Mutating a minibinder against an ABM domain-containing protein

The target is an ABM domain-containing protein from Actinomycetota.

Target sequence: MAFVCSATWTAKPGEEDTVRDALSHLSPAARQEPGNLYYQAYQSPEEPAVFRIFEVYTDKDAFTAHVSSEHFDQWGTSQAIPVLAERAHKTYETLDF

Starting binder sequence: ETIMARFRRRKGYTEEEARAIMRPRVAEIYGIENGKFNEEDEEMFENYIKHQLKRLRAEGLLK

Folding the sequences together gives this model.
């Protein structure tokens, strides 16, 4: 069983590049975490303010390690999050067929 | 400013002080309004703080 996070970060008007820049640094750092299995940010071409991140971790503790990491604090909490109009996430567990 | 940068600049925070510093930051990360942590939020916060305290202790940054 793996732990899945599906997140949405919607930038405030004019802050799309700020969020994109943050994700450009956060993504490779997240992929280097021992418990990260997958990390992919993507953006809507029709709604450029809307960014989504699909993340997979070995377990819930690995996801908490990501959120508490220094790189998440630097690029997520300190740069992207303050300029979001909306943020949401949902978590799931994989079905291991 | 990152949490680690703050603690590296002023050493000697207690665990209680670290929790107080980190709680509003966790609220910001998860969009928890008015500091209204539900039961799941409190569990998530305890896991978050466990990771942060481990890191802070490894660097000798806690009192």

Every structure and every verdict on binding here comes from prediction rather than measurement.

Problem: Binder loop residue T2 rests against the target's D73 and Q74. Is the T2N design likely to gain or lose affinity?

Solution: It is predicted to lose affinity, so the starting binder remains the parent sequence on which mutations are made. N2 only grazes target E70, D73, Q74 and S78, suggesting that branched threonine fits this surface more snugly.

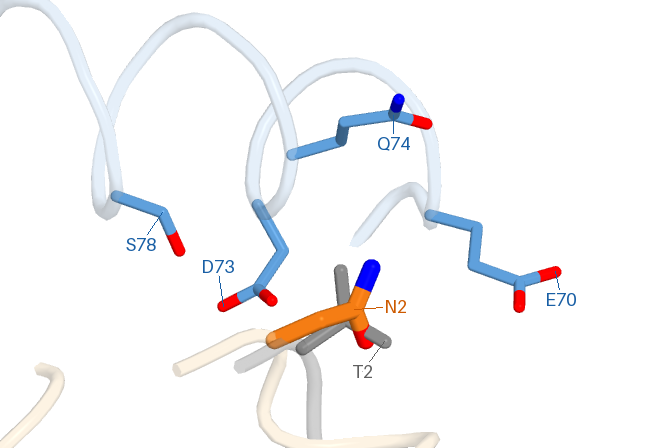
T2N is shown with the old side chain in gray, the new one in orange, and target E70, D73, Q74 and S78 in blue. These views use one predicted model apiece and draw its polar contacts as dashes; the discussion ignores those that don't recur across predictions.

Problem: H51, in the binder's third helix, hydrogen bonds to the side chain and backbone of target D61 and lies against T64 and A65. Is binding lower or higher after H51S?

Solution: Predicted binding is much lower. S51 merely brushes target T64 and S68, and is probably too short to reach D61 or replace the ring's packing.

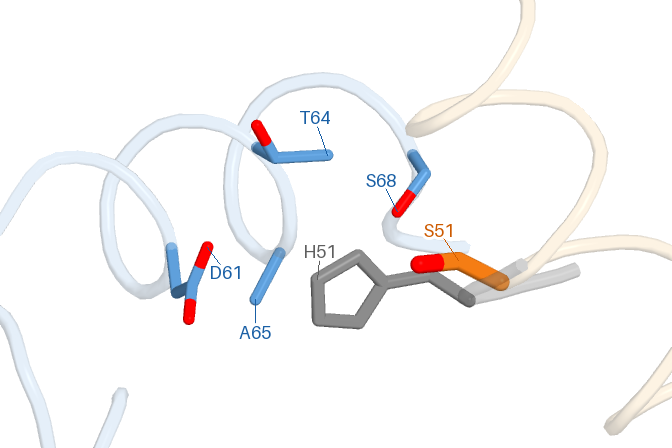
H51S is shown with target D61, T64, A65 and S68.

Problem: R25, in the binder's second helix, forms a salt bridge with target D73, leans on T77 and hydrogen bonds to S78. If the R25E design were made, would it lose grip?

Solution: Yes, its grip is expected to loosen greatly. The binder can no longer be placed reliably on the target, plausibly because a negative charge now faces the acidic D73.

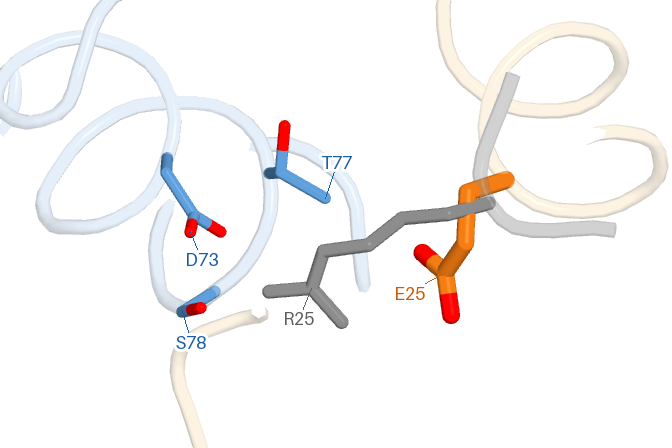
R25E is shown with target D73, T77 and S78.

Problem: I29, in the binder's second helix, nestles against target V67, F72 and T77. Does binding rise after I29L?

Solution: No, computed binding falls sharply, and no dependable arrangement of the complex emerges. Leucine is similarly sized and just as nonpolar, so this patch may depend on where the side chain branches.

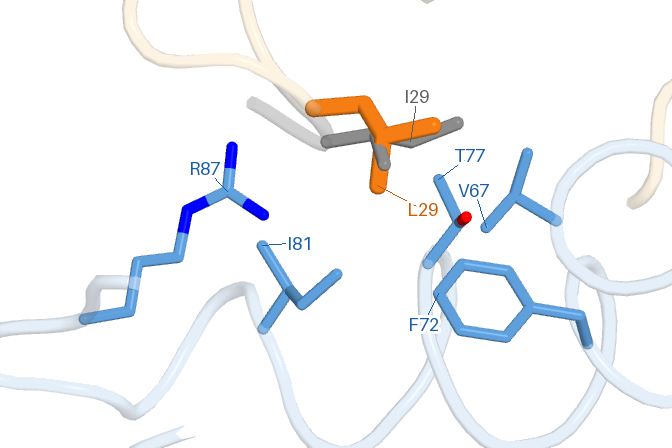
I29L is shown with target V67, F72, T77, I81 and R87.

Problem: In the binder's third helix, Y48 covers target V67 and S68, while H51 engages target D61, T64 and A65. Does a design with Y48M and H51A retain, exceed or fall short of the parent sequence's binding?

Solution: It is predicted to fall far short, and its placement is uncertain. Removing both rings probably costs packing and hydrogen bonds, though this design cannot apportion the loss.

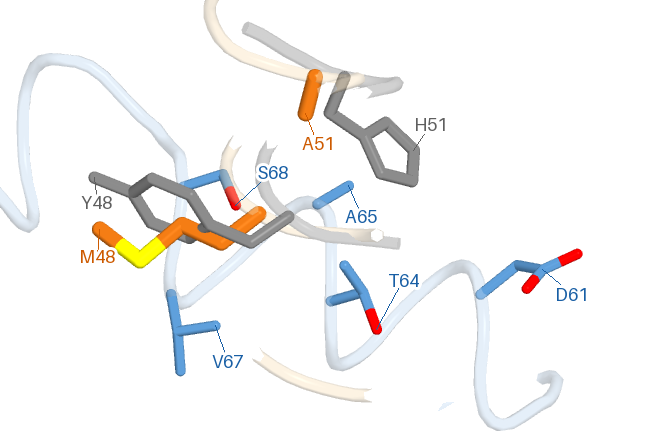
Y48M and H51A are shown with target D61, T64, A65, V67 and S68.

Problem: Y48L changes only the binder tyrosine lying over target V67 and S68. Is this design likely to gain or lose affinity?

Solution: A large loss of affinity is predicted, with no clear docking position. Nonpolar character alone seems insufficient here, perhaps because leucine lacks tyrosine's reach and flat face.

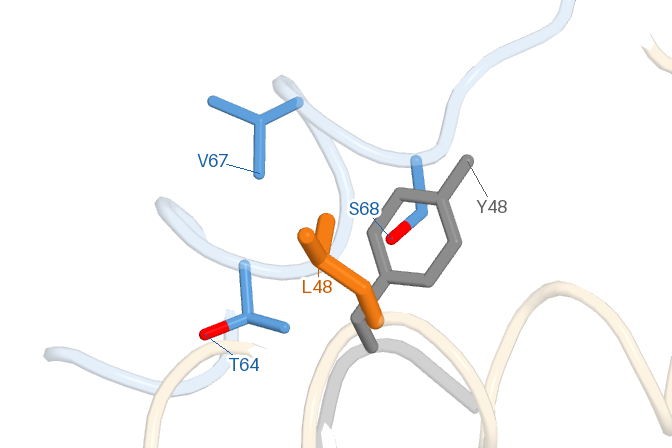
Y48L is shown with target T64, V67 and S68.

Problem: Y30, in the binder's second helix, touches target V67 and H89. Is binding lower or higher after Y30F?

Solution: Modelled binding is higher, and Y30F joins the parent sequence. F30 keeps those contacts and adds target F63, while binder E43 gains a salt bridge to target K60. Shedding the hydroxyl likely lets the ring settle into a largely nonpolar site.

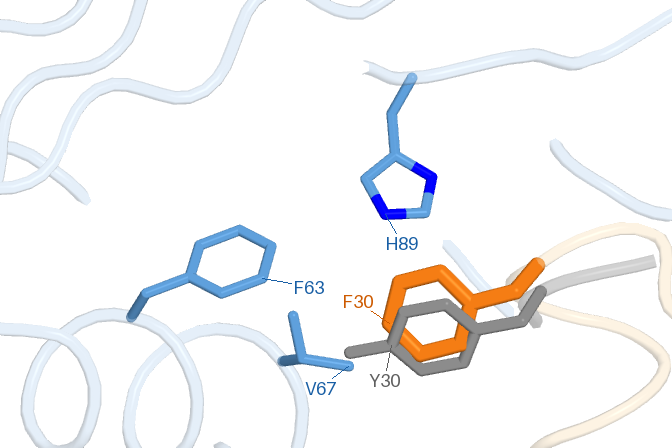
Y30F is shown with target F63, V67 and H89.

Problem: E28, in the binder's second helix, hydrogen bonds through its backbone to target R87. If the E28F design were made, would it lose grip?

Solution: No, its grip is predicted to tighten, and E28F is carried forward. F28 preserves the backbone bond and also lies against target T77, I81 and P82. The ring apparently covers a nonpolar patch that glutamate leaves unused.

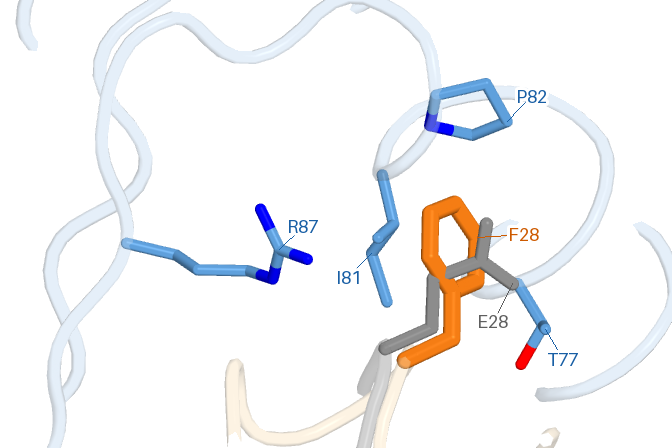
E28F is shown with target T77, I81, P82 and R87.

Problem: R55, in the binder's third helix, hydrogen bonds to the backbone of target S68 and rests against E70. Does binding rise after R55L?

Solution: No, predicted binding drops steeply, leaving no trustworthy model of the complex. Leucine's side chain can neither donate that hydrogen bond nor complement the nearby acid, which may explain the drop.

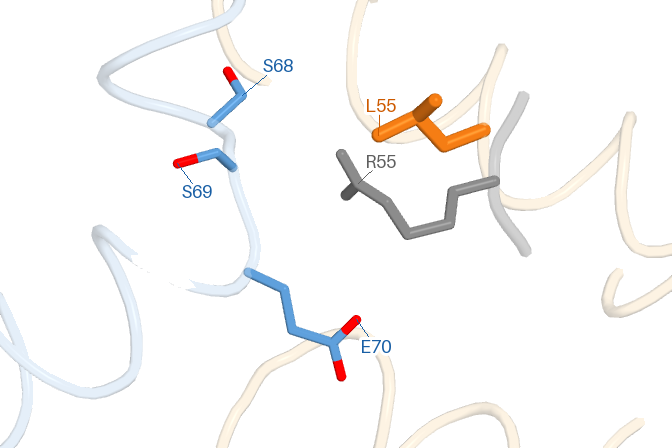
R55L is shown with target S68, S69 and E70.

Problem: In the binder's third helix, N47 touches target T64, while I49 has no consistent contact with the target. Does a design with N47S and I49M retain, exceed or fall short of the parent sequence's binding?

Solution: It exceeds it in the prediction, and both mutations are kept. S47 still touches target T64 and now hydrogen bonds to it and to D61, while M49 finds no steady partner. Binder F30 regains contact with target F63, and binder H51 its bond to the D61 backbone. Serine's short hydroxyl side chain plausibly suits this polar spot, but a contribution from I49M cannot be excluded.

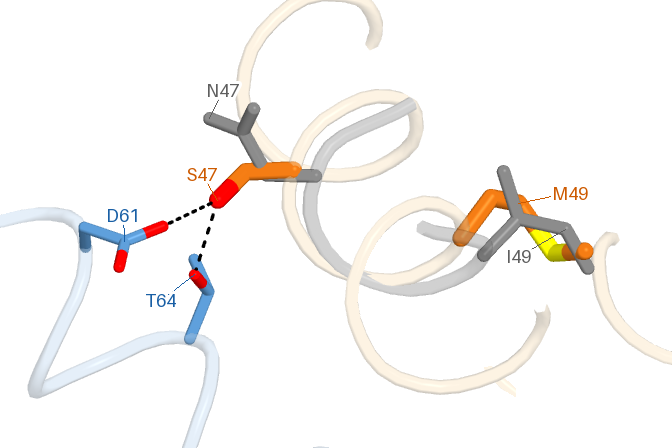
N47S and I49M are shown with target D61 and T64.

Problem: Binder F28 lies against target T77, I81 and P82, and binder F30 against target F63, V67 and H89. Is binding lower or higher after F28L together with the reversion F30Y?

Solution: Computed binding is lower, so both phenylalanines stay. L28 keeps the backbone bond to target R87 but packs only against I81, and Y30 loses target F63. Binder I29, E43 and S47 also lose their polar links to target R87, K60 and T64, respectively. Poorer nonpolar coverage is a likely cause, and either mutation may contribute.

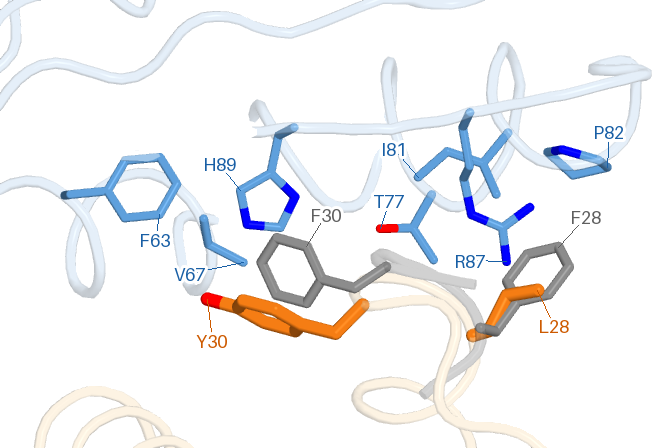
F28L and F30Y are shown with target F63, V67, T77, I81, P82, R87 and H89.

Problem: Binder Y48 sits on target V67 and S68. If the Y48Q design were made, would it lose grip?

Solution: Yes, its modelled grip loosens greatly. Q48 holds only target V67. Although binder H51 picks up target S68, binder T2, R25 and F30 lose contacts with target D73, S78 and F63, respectively. Such scattered losses suggest that tyrosine helps seat the whole binder.

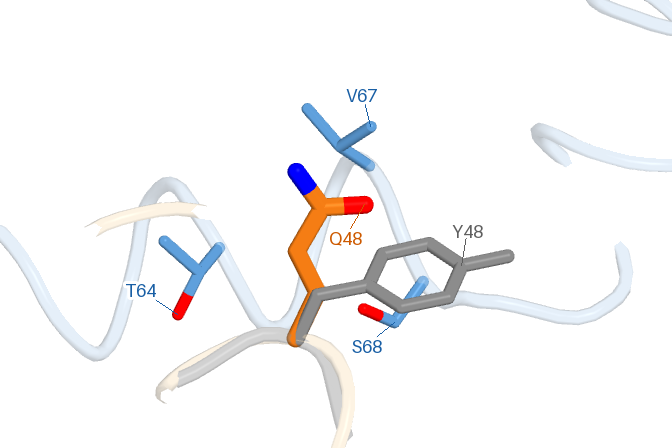
Y48Q is shown with target T64, V67 and S68.

Problem: R8, in the binder's first helix, forms a salt bridge with target E70. Does binding rise after R8Y?

Solution: No, it is predicted to fall a long way. Y8 makes no lasting contact with the target, and binder R25 loses its hydrogen bond to target S78. A neutral ring apparently cannot stand in for the charge pair.

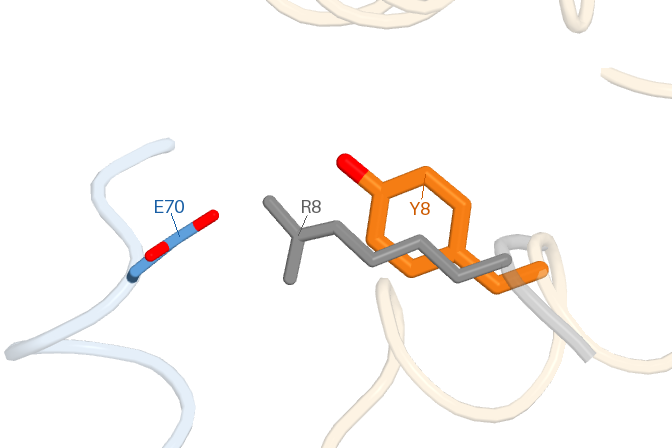
R8Y is shown with target E70.

Problem: Binder H51 bonds to target D61 and touches T64 and A65. Does the H51T design retain, exceed or fall short of the parent sequence's binding?

Solution: Its predicted binding falls short. T51 touches target S68 instead of histidine's partners. Binder S47 loses its hydrogen bond to target T64, binder K50 its salt bridge to target D61, and binder Q52 its packing against target S68. Like serine, threonine seems too short to sustain the network around D61.

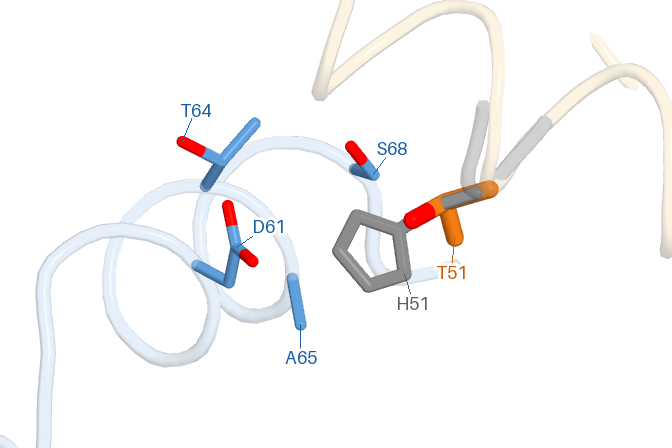
H51T is shown with target D61, T64, A65 and S68.

Problem: Binder T2 contacts target D73 and Q74, and binder Y48 contacts target V67 and S68. Is a design with T2Y and Y48E likely to gain or lose affinity?

Solution: A heavy loss of affinity is expected, and the prediction settles on no convincing complex. Replacing the ring at 48 with a charge would fit the earlier losses there, but the added bulk at 2 could also hurt.

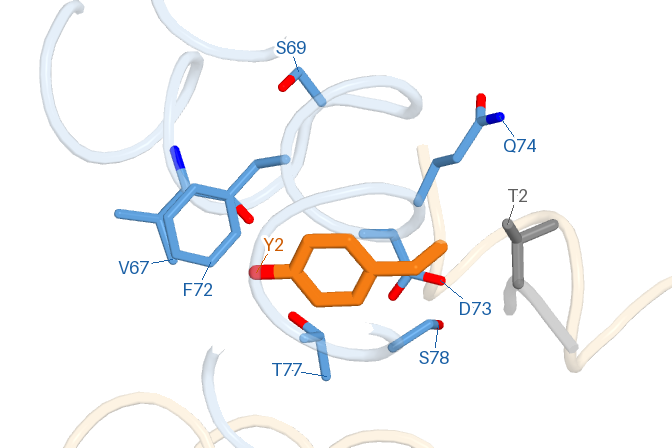
T2Y is shown with the variant laid onto the parent sequence's pose, near target residues including D73, Q74, T77 and S78.

Problem: M4, in the binder's first helix, leans on target E70, while binder S47 hydrogen bonds to target D61 and T64. Is binding lower or higher after M4N with the reversion S47N?

Solution: Predicted binding is lower. N4 still touches target E70 and adds a hydrogen bond to it, but N47 only rests against target T64. Binder I29 loses its backbone bond to target R87, binder F30 its contact with target F63, and binder H51 its bond to the target's D61 backbone. This fits a useful role for serine at 47, though the effect of M4N is not separated.

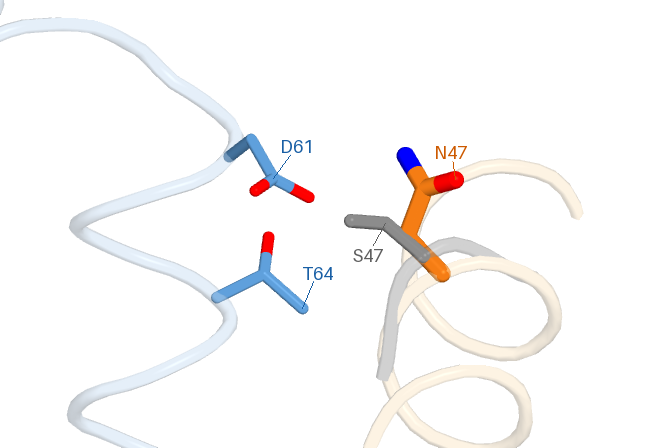
S47N is shown with target D61 and T64.

Problem: E43, in the binder's third helix, forms a salt bridge with target K60. If the E43Q design were made, would it lose grip?

Solution: No, its predicted grip stays about the same, and the parent sequence is unchanged. Q43 only skims target K60, so the salt bridge seems to add little, as is common for charge pairs exposed to water.

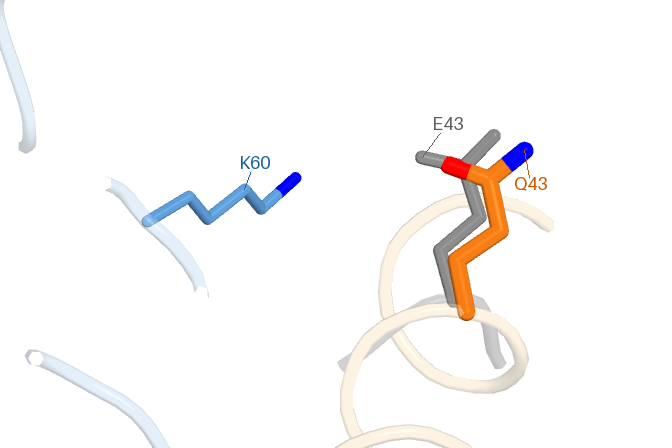
E43Q is shown with target K60.

The best design overall carries E28F, Y30F, N47S and I49M, and is predicted to bind far better than the start, with a confidently modelled interface.

Final binder sequence: ETIMARFRRRKGYTEEEARAIMRPRVAFIFGIENGKFNEEDEEMFESYMKHQLKRLRAEGLLK

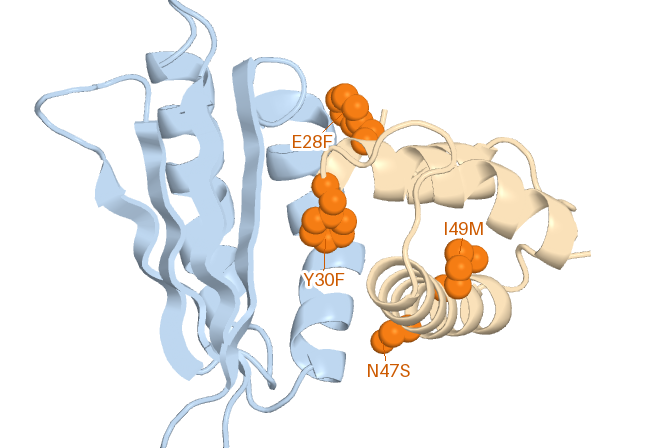
The final complex is shown with the target in pale blue, the binder in pale orange and the side chains that differ from the start as orange spheres.

For this target, the predictions favor a closely fitted nonpolar stretch on the binder's second helix. Phenylalanine at 28 covers target T77, I81 and P82, isoleucine at 29 meets target V67, F72, T77 and I81, and phenylalanine at 30 meets target F63, V67 and H89. On the third helix, they favor tyrosine at 48 over target V67 and S68, and histidine at 51 bonded to target D61. Serine at 47 looks helpful too, although it is never tested alone.

They also favor binder arginines at 8, facing target E70, at 25, facing target D73, and at 55, reaching the backbone of target S68. Threonine is preferred to asparagine at binder position 2, while the charge at 43 appears dispensable. The changes to avoid, by these predictions, are giving up those arginines, replacing the rings at 48 or 51 with smaller side chains, and treating leucine as interchangeable with isoleucine at 29.